# A Nanobody on a DUF3293 Domain: Reading the Interface Side Chain by Side Chain

The surface covered here is a patch where a helix lies beside neighboring strands, largely greasy but with charged residues at its edges. It belongs to a DUF3293 domain-containing protein from Pinirhizobacter, and the binder is a nanobody. Every structure and every binding effect described below was computed, not measured in a laboratory.

Target sequence: MALVNAHDTAYRRTDYRVRLPRGGHASIRVDAPLPPELSAVIGEACWAIITGWNPGSVRQSPEVNRAAQRRLLGLLKAASPSVLWPSVGVGNQLWREASLFVVGIDAWRILAIAEACGQHAIVCGKGKARPALAWL

Starting nanobody: EVQLVESGGGLVQTGDSLRLSCAASGSFSDGGLMAWFRQAPGKQRELVARVFPDGSKTYADFAKVRFTISRDTAKQTVYLQMSSLRPEDTAVYYCAVFADFRRYWGQGTQVTVSS

Here is the predicted structure of the unmutated complex.
Amino acid sequence: MALVNAHDTAYRRTDYRVRLPRGGHASIRVDAPLPPELSAVIGEACWAIITGWNPGSVRQSPEVNRAAQRRLLGLLKAASPSVLWPSVGVGNQLWREASLFVVGIDAWRILAIAEACGQHAIVCGKGKARPALAWL
Amino acid sequence: EVQLVESGGGLVQTGDSLRLSCAASGSFSDGGLMAWFRQAPGKQRELVARVFPDGSKTYADFAKVRFTISRDTAKQTVYLQMSSLRPEDTAVYYCAVFADFRRYWGQGTQVTVSS
Repeated sequence: MALVNAHDTAYRRTDYRVRLPRGGHASIRVDAPLPPELSAVIGEACWAIITGWNPGSVRQSPEVNRAAQRRLLGLLKAASPSVLWPSVGVGNQLWREASLFVVGIDAWRILAIAEACGQHAIVCGKGKARPALAWL
Repeated sequence: EVQLVESGGGLVQTGDSLRLSCAASGSFSDGGLMAWFRQAPGKQRELVARVFPDGSKTYADFAKVRFTISRDTAKQTVYLQMSSLRPEDTAVYYCAVFADFRRYWGQGTQVTVSS
């Protein structure tokens, strides 16, 4: 039986606030147009929002999540992205999850990194296309 | 859009070898990650092996010694050479491609290993 995936709804309702280098944030939302600030840095490249938090969608302690995020950061740096900026996913009840906005890594490498971090989905896109949810 | 055509499954005896093939058609811009998965009755689908666009490969622990994945990039075809087959290898084997942030599946090919 195909069940409604509660994680799908949560992803689609989440505001992914990417921290801009000069201050402030720009928001990515699944199926909404990219903000101009992010479209400019993305150009025609692949991009993604990836988290190391809560692998397998199982809540973890803050210390475990910080370690997972450091590991993710290392993996992304090793892939030589053109952009790697902090972001935070903001959900219901001001629930927050740290993430990273990355540009310039091929889709297959992003898949490999996300799977290594135990993640079931990523928010991603290429060029000007609207942000999509990709299940791993 | 990517379509996958699998072949090579069948009924074999313990100790036999079998080569699975999967041809991908359609266009994908970054050369696609290609993989084999399998699903035994009552079990979850599990990775067997992957081959990345740069030619590197990963294998599940059960497959490391007995199975070899390879690809022919010109034909967009992925192969799984299985040797020393055992009854526990009995499963539907699925070809998969990950391209442009999407995963595509073949319909699967049955491999049955009799004792």

Residues are numbered sequentially along each chain, not by an antibody scheme.

## The starting grip

In the starting model, the nanobody's Phe52 and Pro53 (CDR2) and Asp30 (CDR1) lay against the target's Trp108. From CDR3, Phe98 covered the target's Ala107, Trp108 and Leu111, while Phe101 reached a greasy pocket lined by Cys46, Ala107, Ile110, Ile122 and Cys124. At the edges, the binder's Arg50 and Arg103 formed salt bridges with the target's Glu115, and its Ser29 hydrogen-bonded to Lys126. This was the first running best.

## The CDR3 tip near Ala107

The first mutant carried D100Y. The binder's Asp100 had only grazed the target's Ala107. Computed for D100Y: weaker binding to the target, so the start was kept. Tyr100 found no lasting partner on the target, and the bond between Ser29 and Lys126 disappeared. Tyr is far bulkier than Asp and may simply have been hard to accommodate.

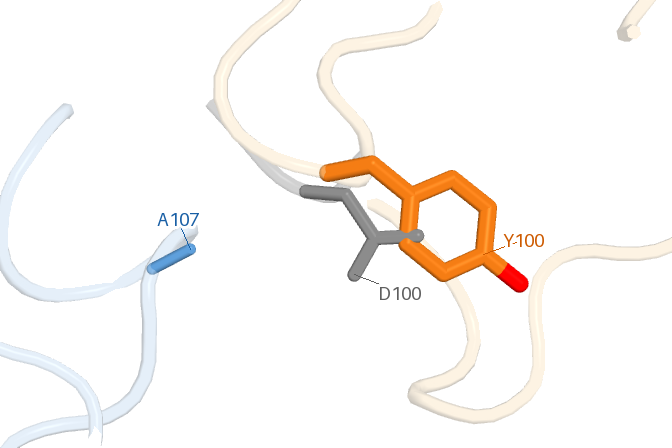
Close-up of D100Y, with the old side chain in gray, the new one in orange and the target's Ala107 in blue. Only one of the repeated predictions is pictured each time, with dashes for its possible hydrogen bonds; the text goes by what most predictions agree on, which may be fewer bonds.

## Around Trp108

Next came P53F, in CDR2, where the binder's Pro53 rested on the target's Trp108. The bottom line on P53F was poorer predicted binding, and the start remained the running best. Phe53 still covered Trp108, and Arg50, Thr58 and Arg103 even picked up contacts at Glu115, Trp135 and Leu136. Phe98, however, let go of Trp108. Perhaps the larger ring crowded its neighbor, though the contacts alone do not settle the matter.

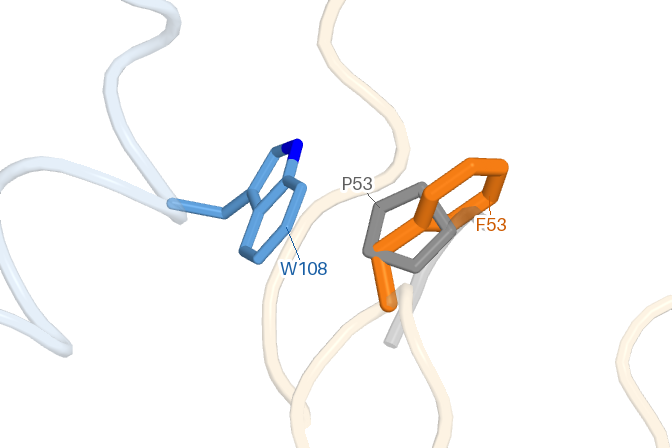
Close-up of P53F beside the target's Trp108.

The D30Y mutant changed CDR1, where the binder's Asp30 lay against the target's Trp108. The predicted consequence of D30Y was weakened binding, and it was not carried forward. Tyr30 held nothing on the target steadily. Ser29 lost its hydrogen bond to Lys126, and Phe98 lost Trp108. The bigger side chain probably did not fit where the compact Asp had.

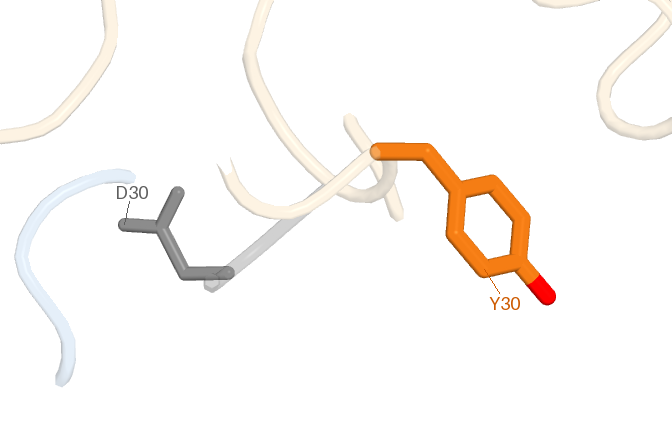
Close-up of D30Y, with the old binder laid onto the new pose and no target residue near enough to be drawn.

F52I returned to CDR2. The binder's Phe52 had its ring against the target's Trp108. The F52I variant's affinity probably sank below that of the running best, which was still the start. Ile52 went on touching Trp108, so contact was not lost outright. A likely reason is that Ile has no aromatic ring to offer a Trp.

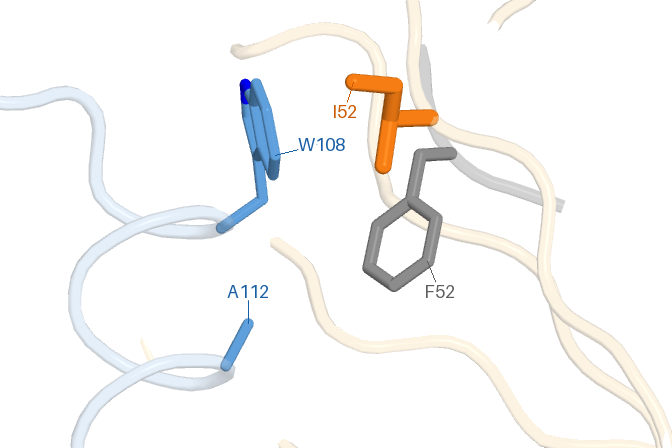
Close-up of F52I near the target's Trp108 and Ala112.

## The greasy pocket and the helix face

F101V trimmed the CDR3 residue that filled the pocket formed by the target's Cys46, Ala107, Ile110, Ile122 and Cys124. Introducing F101V was predicted to bring no clear shift in binding, and the start was retained. Val101 touched only Cys124 and Gly125. The contacts do not explain why so much lost packing appeared to cost so little.

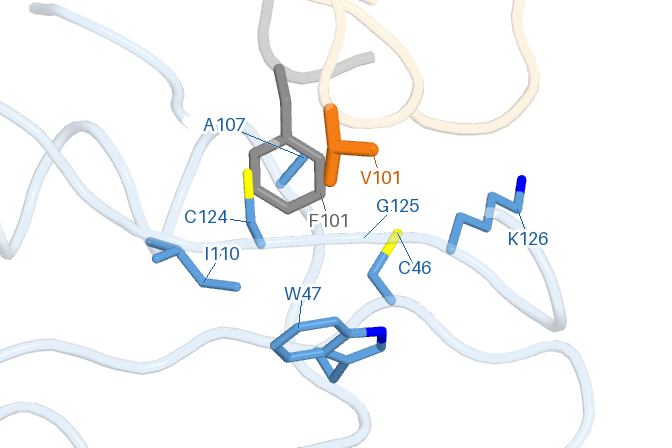
Close-up of F101V among the target's Cys46, Trp47, Ala107, Ile110, Cys124, Gly125 and Lys126.

D100N revisited the CDR3 tip, where the binder's Asp100 still merely brushed the target's Ala107. Taken on its own, D100N appeared, by prediction, to disfavor binding, and the start stayed in place. The model could not place Asn100 reliably. Asn is almost the same size as Asp but uncharged, so bulk cannot be the explanation here, and the contacts offer no other.

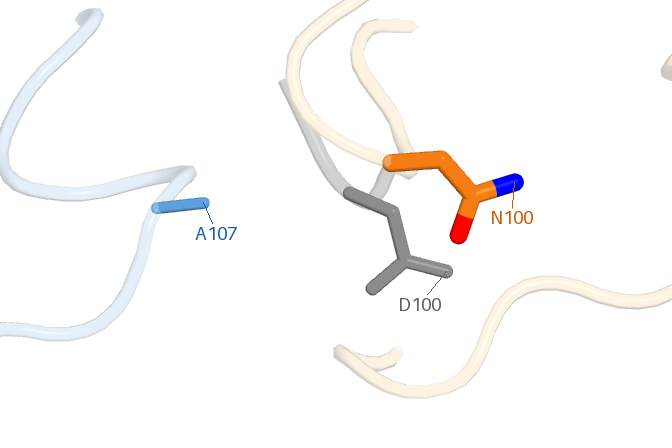
Close-up of D100N beside the target's Ala107.

L33M altered a CDR1 residue, Leu33, that lightly touched the target's Trp108 and Leu111. Computed for L33M: binding to the target about the same, so the start was again kept. Met33 settled against Leu111. Met and Leu are both greasy and similar in size, which probably made this a near-even exchange.

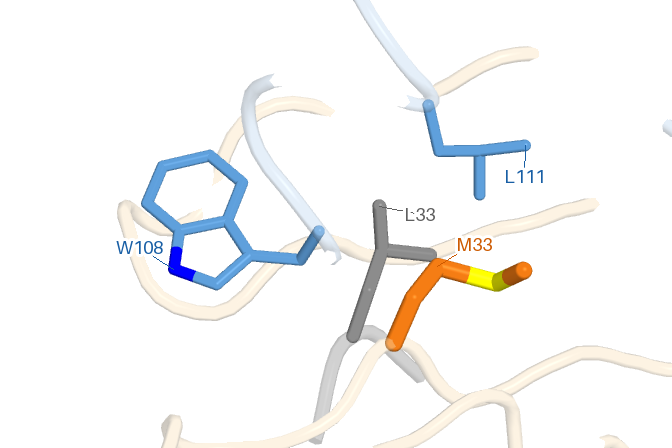
Close-up of L33M near the target's Trp108 and Leu111.

F98H replaced the CDR3 ring that covered the target's Ala107, Trp108 and Leu111. The bottom line on F98H was improved predicted binding, and it became the running best. His98 kept Leu111 and hydrogen-bonded to the backbone of Trp135. Elsewhere, Arg50 packed on Glu115, Phe101 reached Leu111, and Arg103 hydrogen-bonded to the backbone of Leu136. A polar ring can make a hydrogen bond that Phe cannot, which may account for part of the gain.

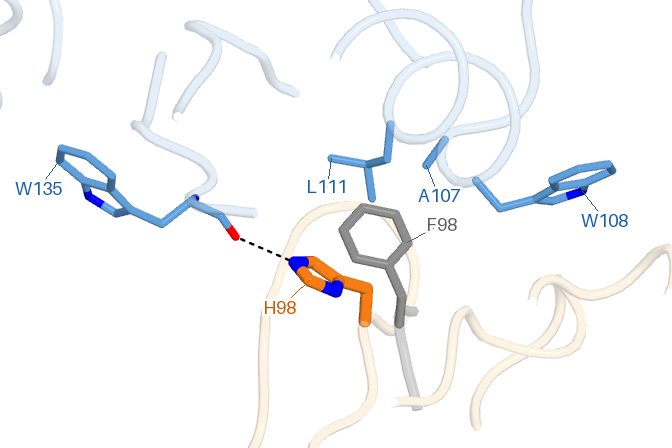
Close-up of F98H with the target's Ala107, Trp108, Leu111 and Trp135.

## From Trp108 along the helix to Glu115

F52Y was added to the F98H design. There the binder's Phe52 lay against the target's Trp108 and Ala112. The predicted consequence of F52Y was strengthened binding, and the running best now held F98H/F52Y. Tyr52 kept both contacts and gained a hydrogen bond to Glu115. The likely reason is that Tyr retains the aromatic ring while adding a hydroxyl that can meet an acidic neighbor.

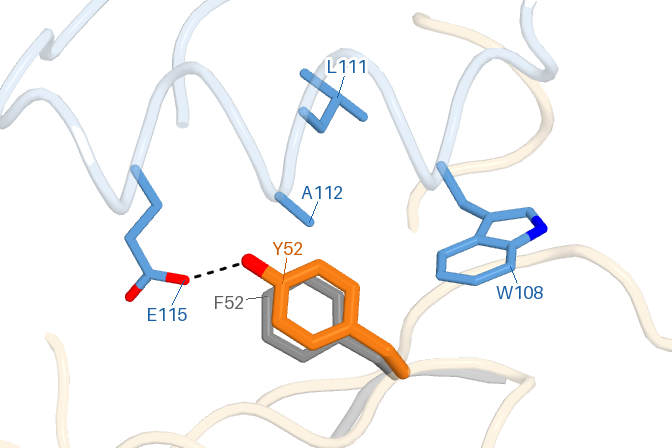
Close-up of F52Y with the target's Trp108, Leu111, Ala112 and Glu115.

L33I then went back to CDR1, where the binder's Leu33 packed on the target's Leu111. The L33I variant's affinity probably sank below that of the running best, and Leu33 was kept. Ile33 touched both Trp108 and Leu111, yet Arg50 lost its hold on Leu136 and His98 lost its bond to the backbone of Trp135. Ile is as greasy as Leu but branches closer to the backbone, and that change of shape may have disturbed its neighbors.

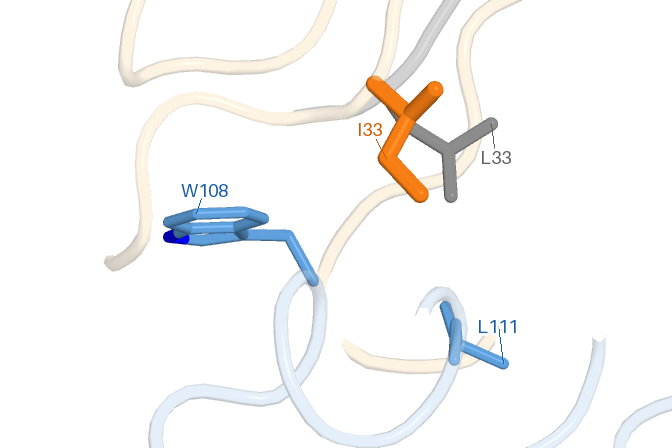
Close-up of L33I near the target's Trp108 and Leu111.

## The CDR3 tip and Lys126

D100G was tried on F98H/F52Y, where the binder's Asp100 now formed a salt bridge with the target's Lys126. Introducing D100G was predicted to give an improvement in binding, and the running best became F98H/F52Y/D100G. Gly100 only skimmed Ala107 and Leu111. The contacts do not explain a gain that came with the loss of a salt bridge. One possibility is that this tight spot is better off without a side chain.

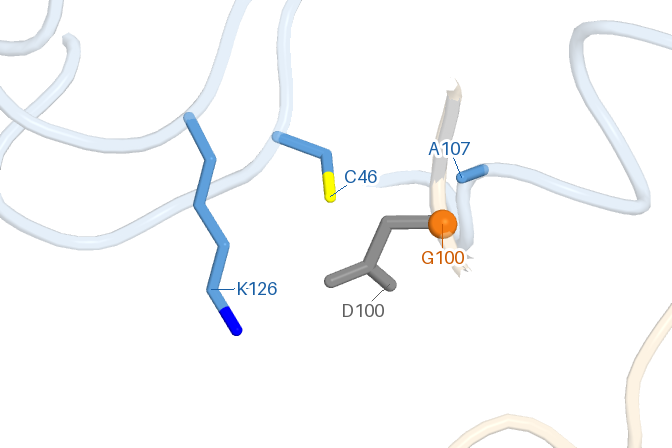
Close-up of D100G with the target's Cys46, Ala107 and Lys126.

## The CDR2 ring over the helix

Y52G stripped the side chain from the binder's Tyr52, which packed on the target's Trp108 and Ala112 and hydrogen-bonded to Glu115. Taken on its own, Y52G appeared, by prediction, to disfavor binding, and Tyr52 stayed. Gly52 hardly met Trp108. Thr58 lost its contacts with Glu115 and Arg50 its packing on Leu136, although Asp30 gained a hydrogen bond to the backbone of Trp108. With no side chain, Gly could supply neither ring nor hydroxyl.

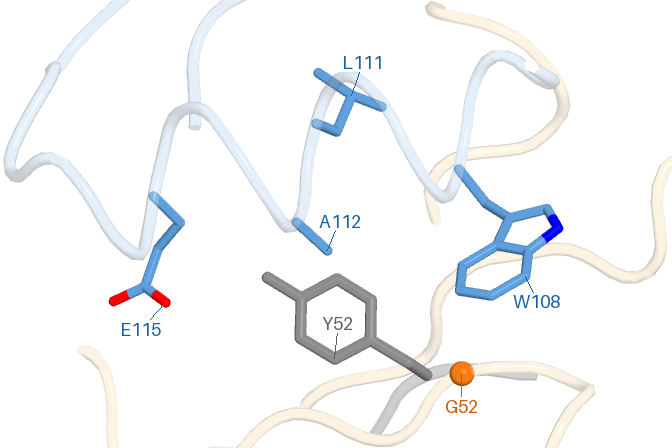
Close-up of Y52G with the target's Trp108, Leu111, Ala112 and Glu115.

## The pocket and its charged rim

F101L targeted the pocket residue again. In the running best, the binder's Phe101 spread across the target's Cys46, Ala107, Ile110, Leu111, Ile122, Cys124, Gly125 and Ala134. Computed for F101L: weaker binding to the target, so Phe101 was kept. Leu101 held on to Ala107, Leu111, Cys124 and Gly125 but lost the rest. The smaller side chain probably filled less of the pocket.

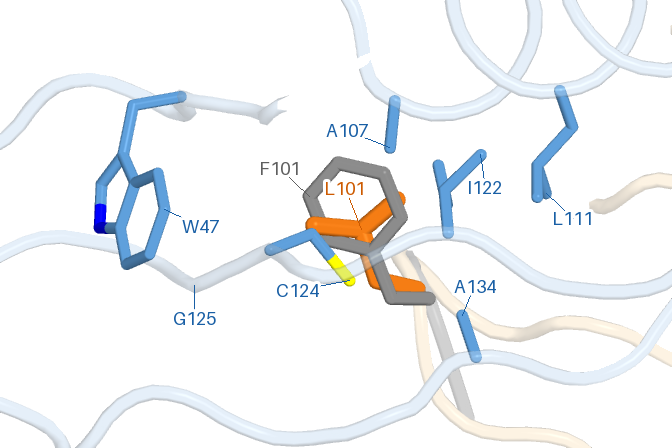
Close-up of F101L with the target's Trp47, Ala107, Leu111, Ile122, Cys124, Gly125 and Ala134.

R103D reversed a charge in CDR3. The binder's Arg103 packed on the target's Trp135 and hydrogen-bonded to the backbone of Leu136. The bottom line on R103D was much poorer predicted binding, and Arg103 was retained. Asp103 made no steady contact, and His98 lost its bond to the backbone of Trp135 and its packing on Leu136. Asp30 shifted to touch the target's Asp106 and Trp108. A negative charge near the acidic Glu115 was probably unwelcome.

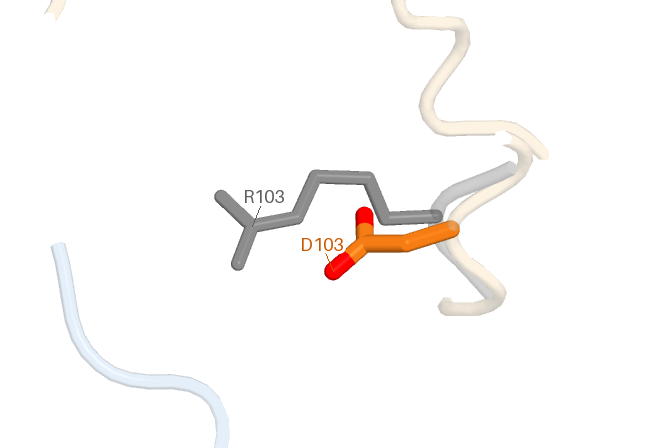
Close-up of R103D, with the old binder laid onto the new pose and no target residue near enough to be drawn.

F101M put a long, flexible side chain in place of the binder's Phe101, which still covered the same pocket residues, from the target's Cys46 to Ala134. The predicted consequence of F101M was weakened binding, and the edit was dropped. Met101 kept Ala107, Ile110, Leu111, Ile122 and Cys124 but lost Cys46, Gly125 and Ala134. Greasy though it is, Met lacks the flat ring that probably suited this pocket.

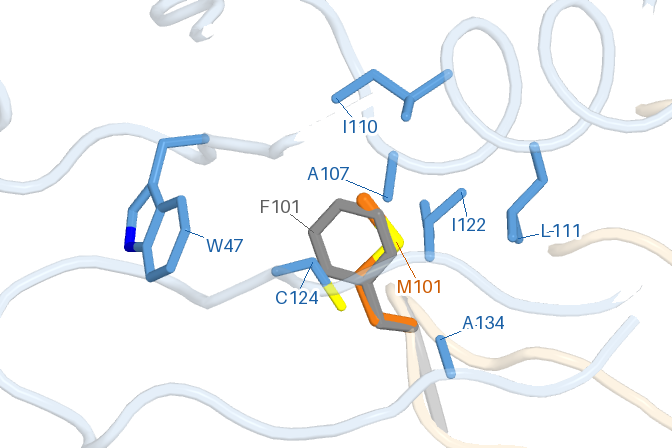
Close-up of F101M with the target's Trp47, Ala107, Ile110, Leu111, Ile122, Cys124 and Ala134.

The overall best was therefore F98H/F52Y/D100G, predicted to bind far more strongly than the start.

Final nanobody: EVQLVESGGGLVQTGDSLRLSCAASGSFSDGGLMAWFRQAPGKQRELVARVYPDGSKTYADFAKVRFTISRDTAKQTVYLQMSSLRPEDTAVYYCAVHAGFRRYWGQGTQVTVSS

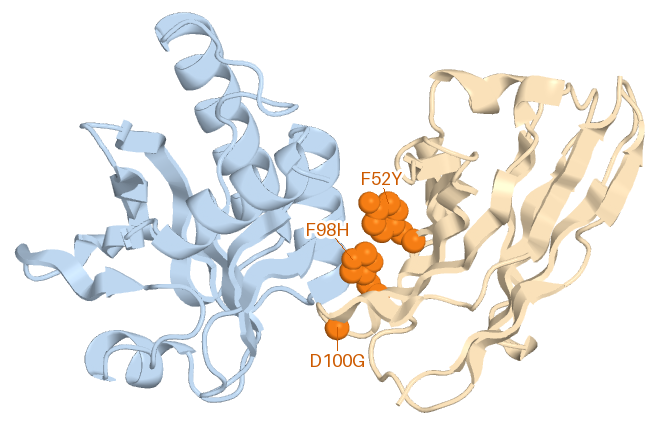
The whole final complex, with the target in pale blue, the binder in pale orange and the side chains that differ from the start as orange spheres.

## What this target wants from a binder

The predictions favor an aromatic residue at binder position 52, over the target's Trp108, ideally one with a hydroxyl for Glu115: Tyr did better than Phe, while Ile and Gly did worse than the rings they replaced. Position 101 should fill the greasy pocket, and Phe is the safest choice. Leu and Met fell short in the later design, though Val seemed harmless in the starting one.

At 98, His was favored over Phe, probably for its polar reach to the backbone of Trp135. At 103, Arg is worth keeping and an acidic residue is best avoided; no milder replacement was tried. Arg50 and Thr58, both in contact with Glu115 in the final model, were never edited, so their importance is only inferred.

Position 33 accepted Leu or Met but not Ile. Pro53 and Asp30 each did better than the one large aromatic tried in their place. At 100, Gly was favored, while Tyr and Asn did worse in the earlier design. The reason remains unclear, since neither size nor charge alone explains all three results.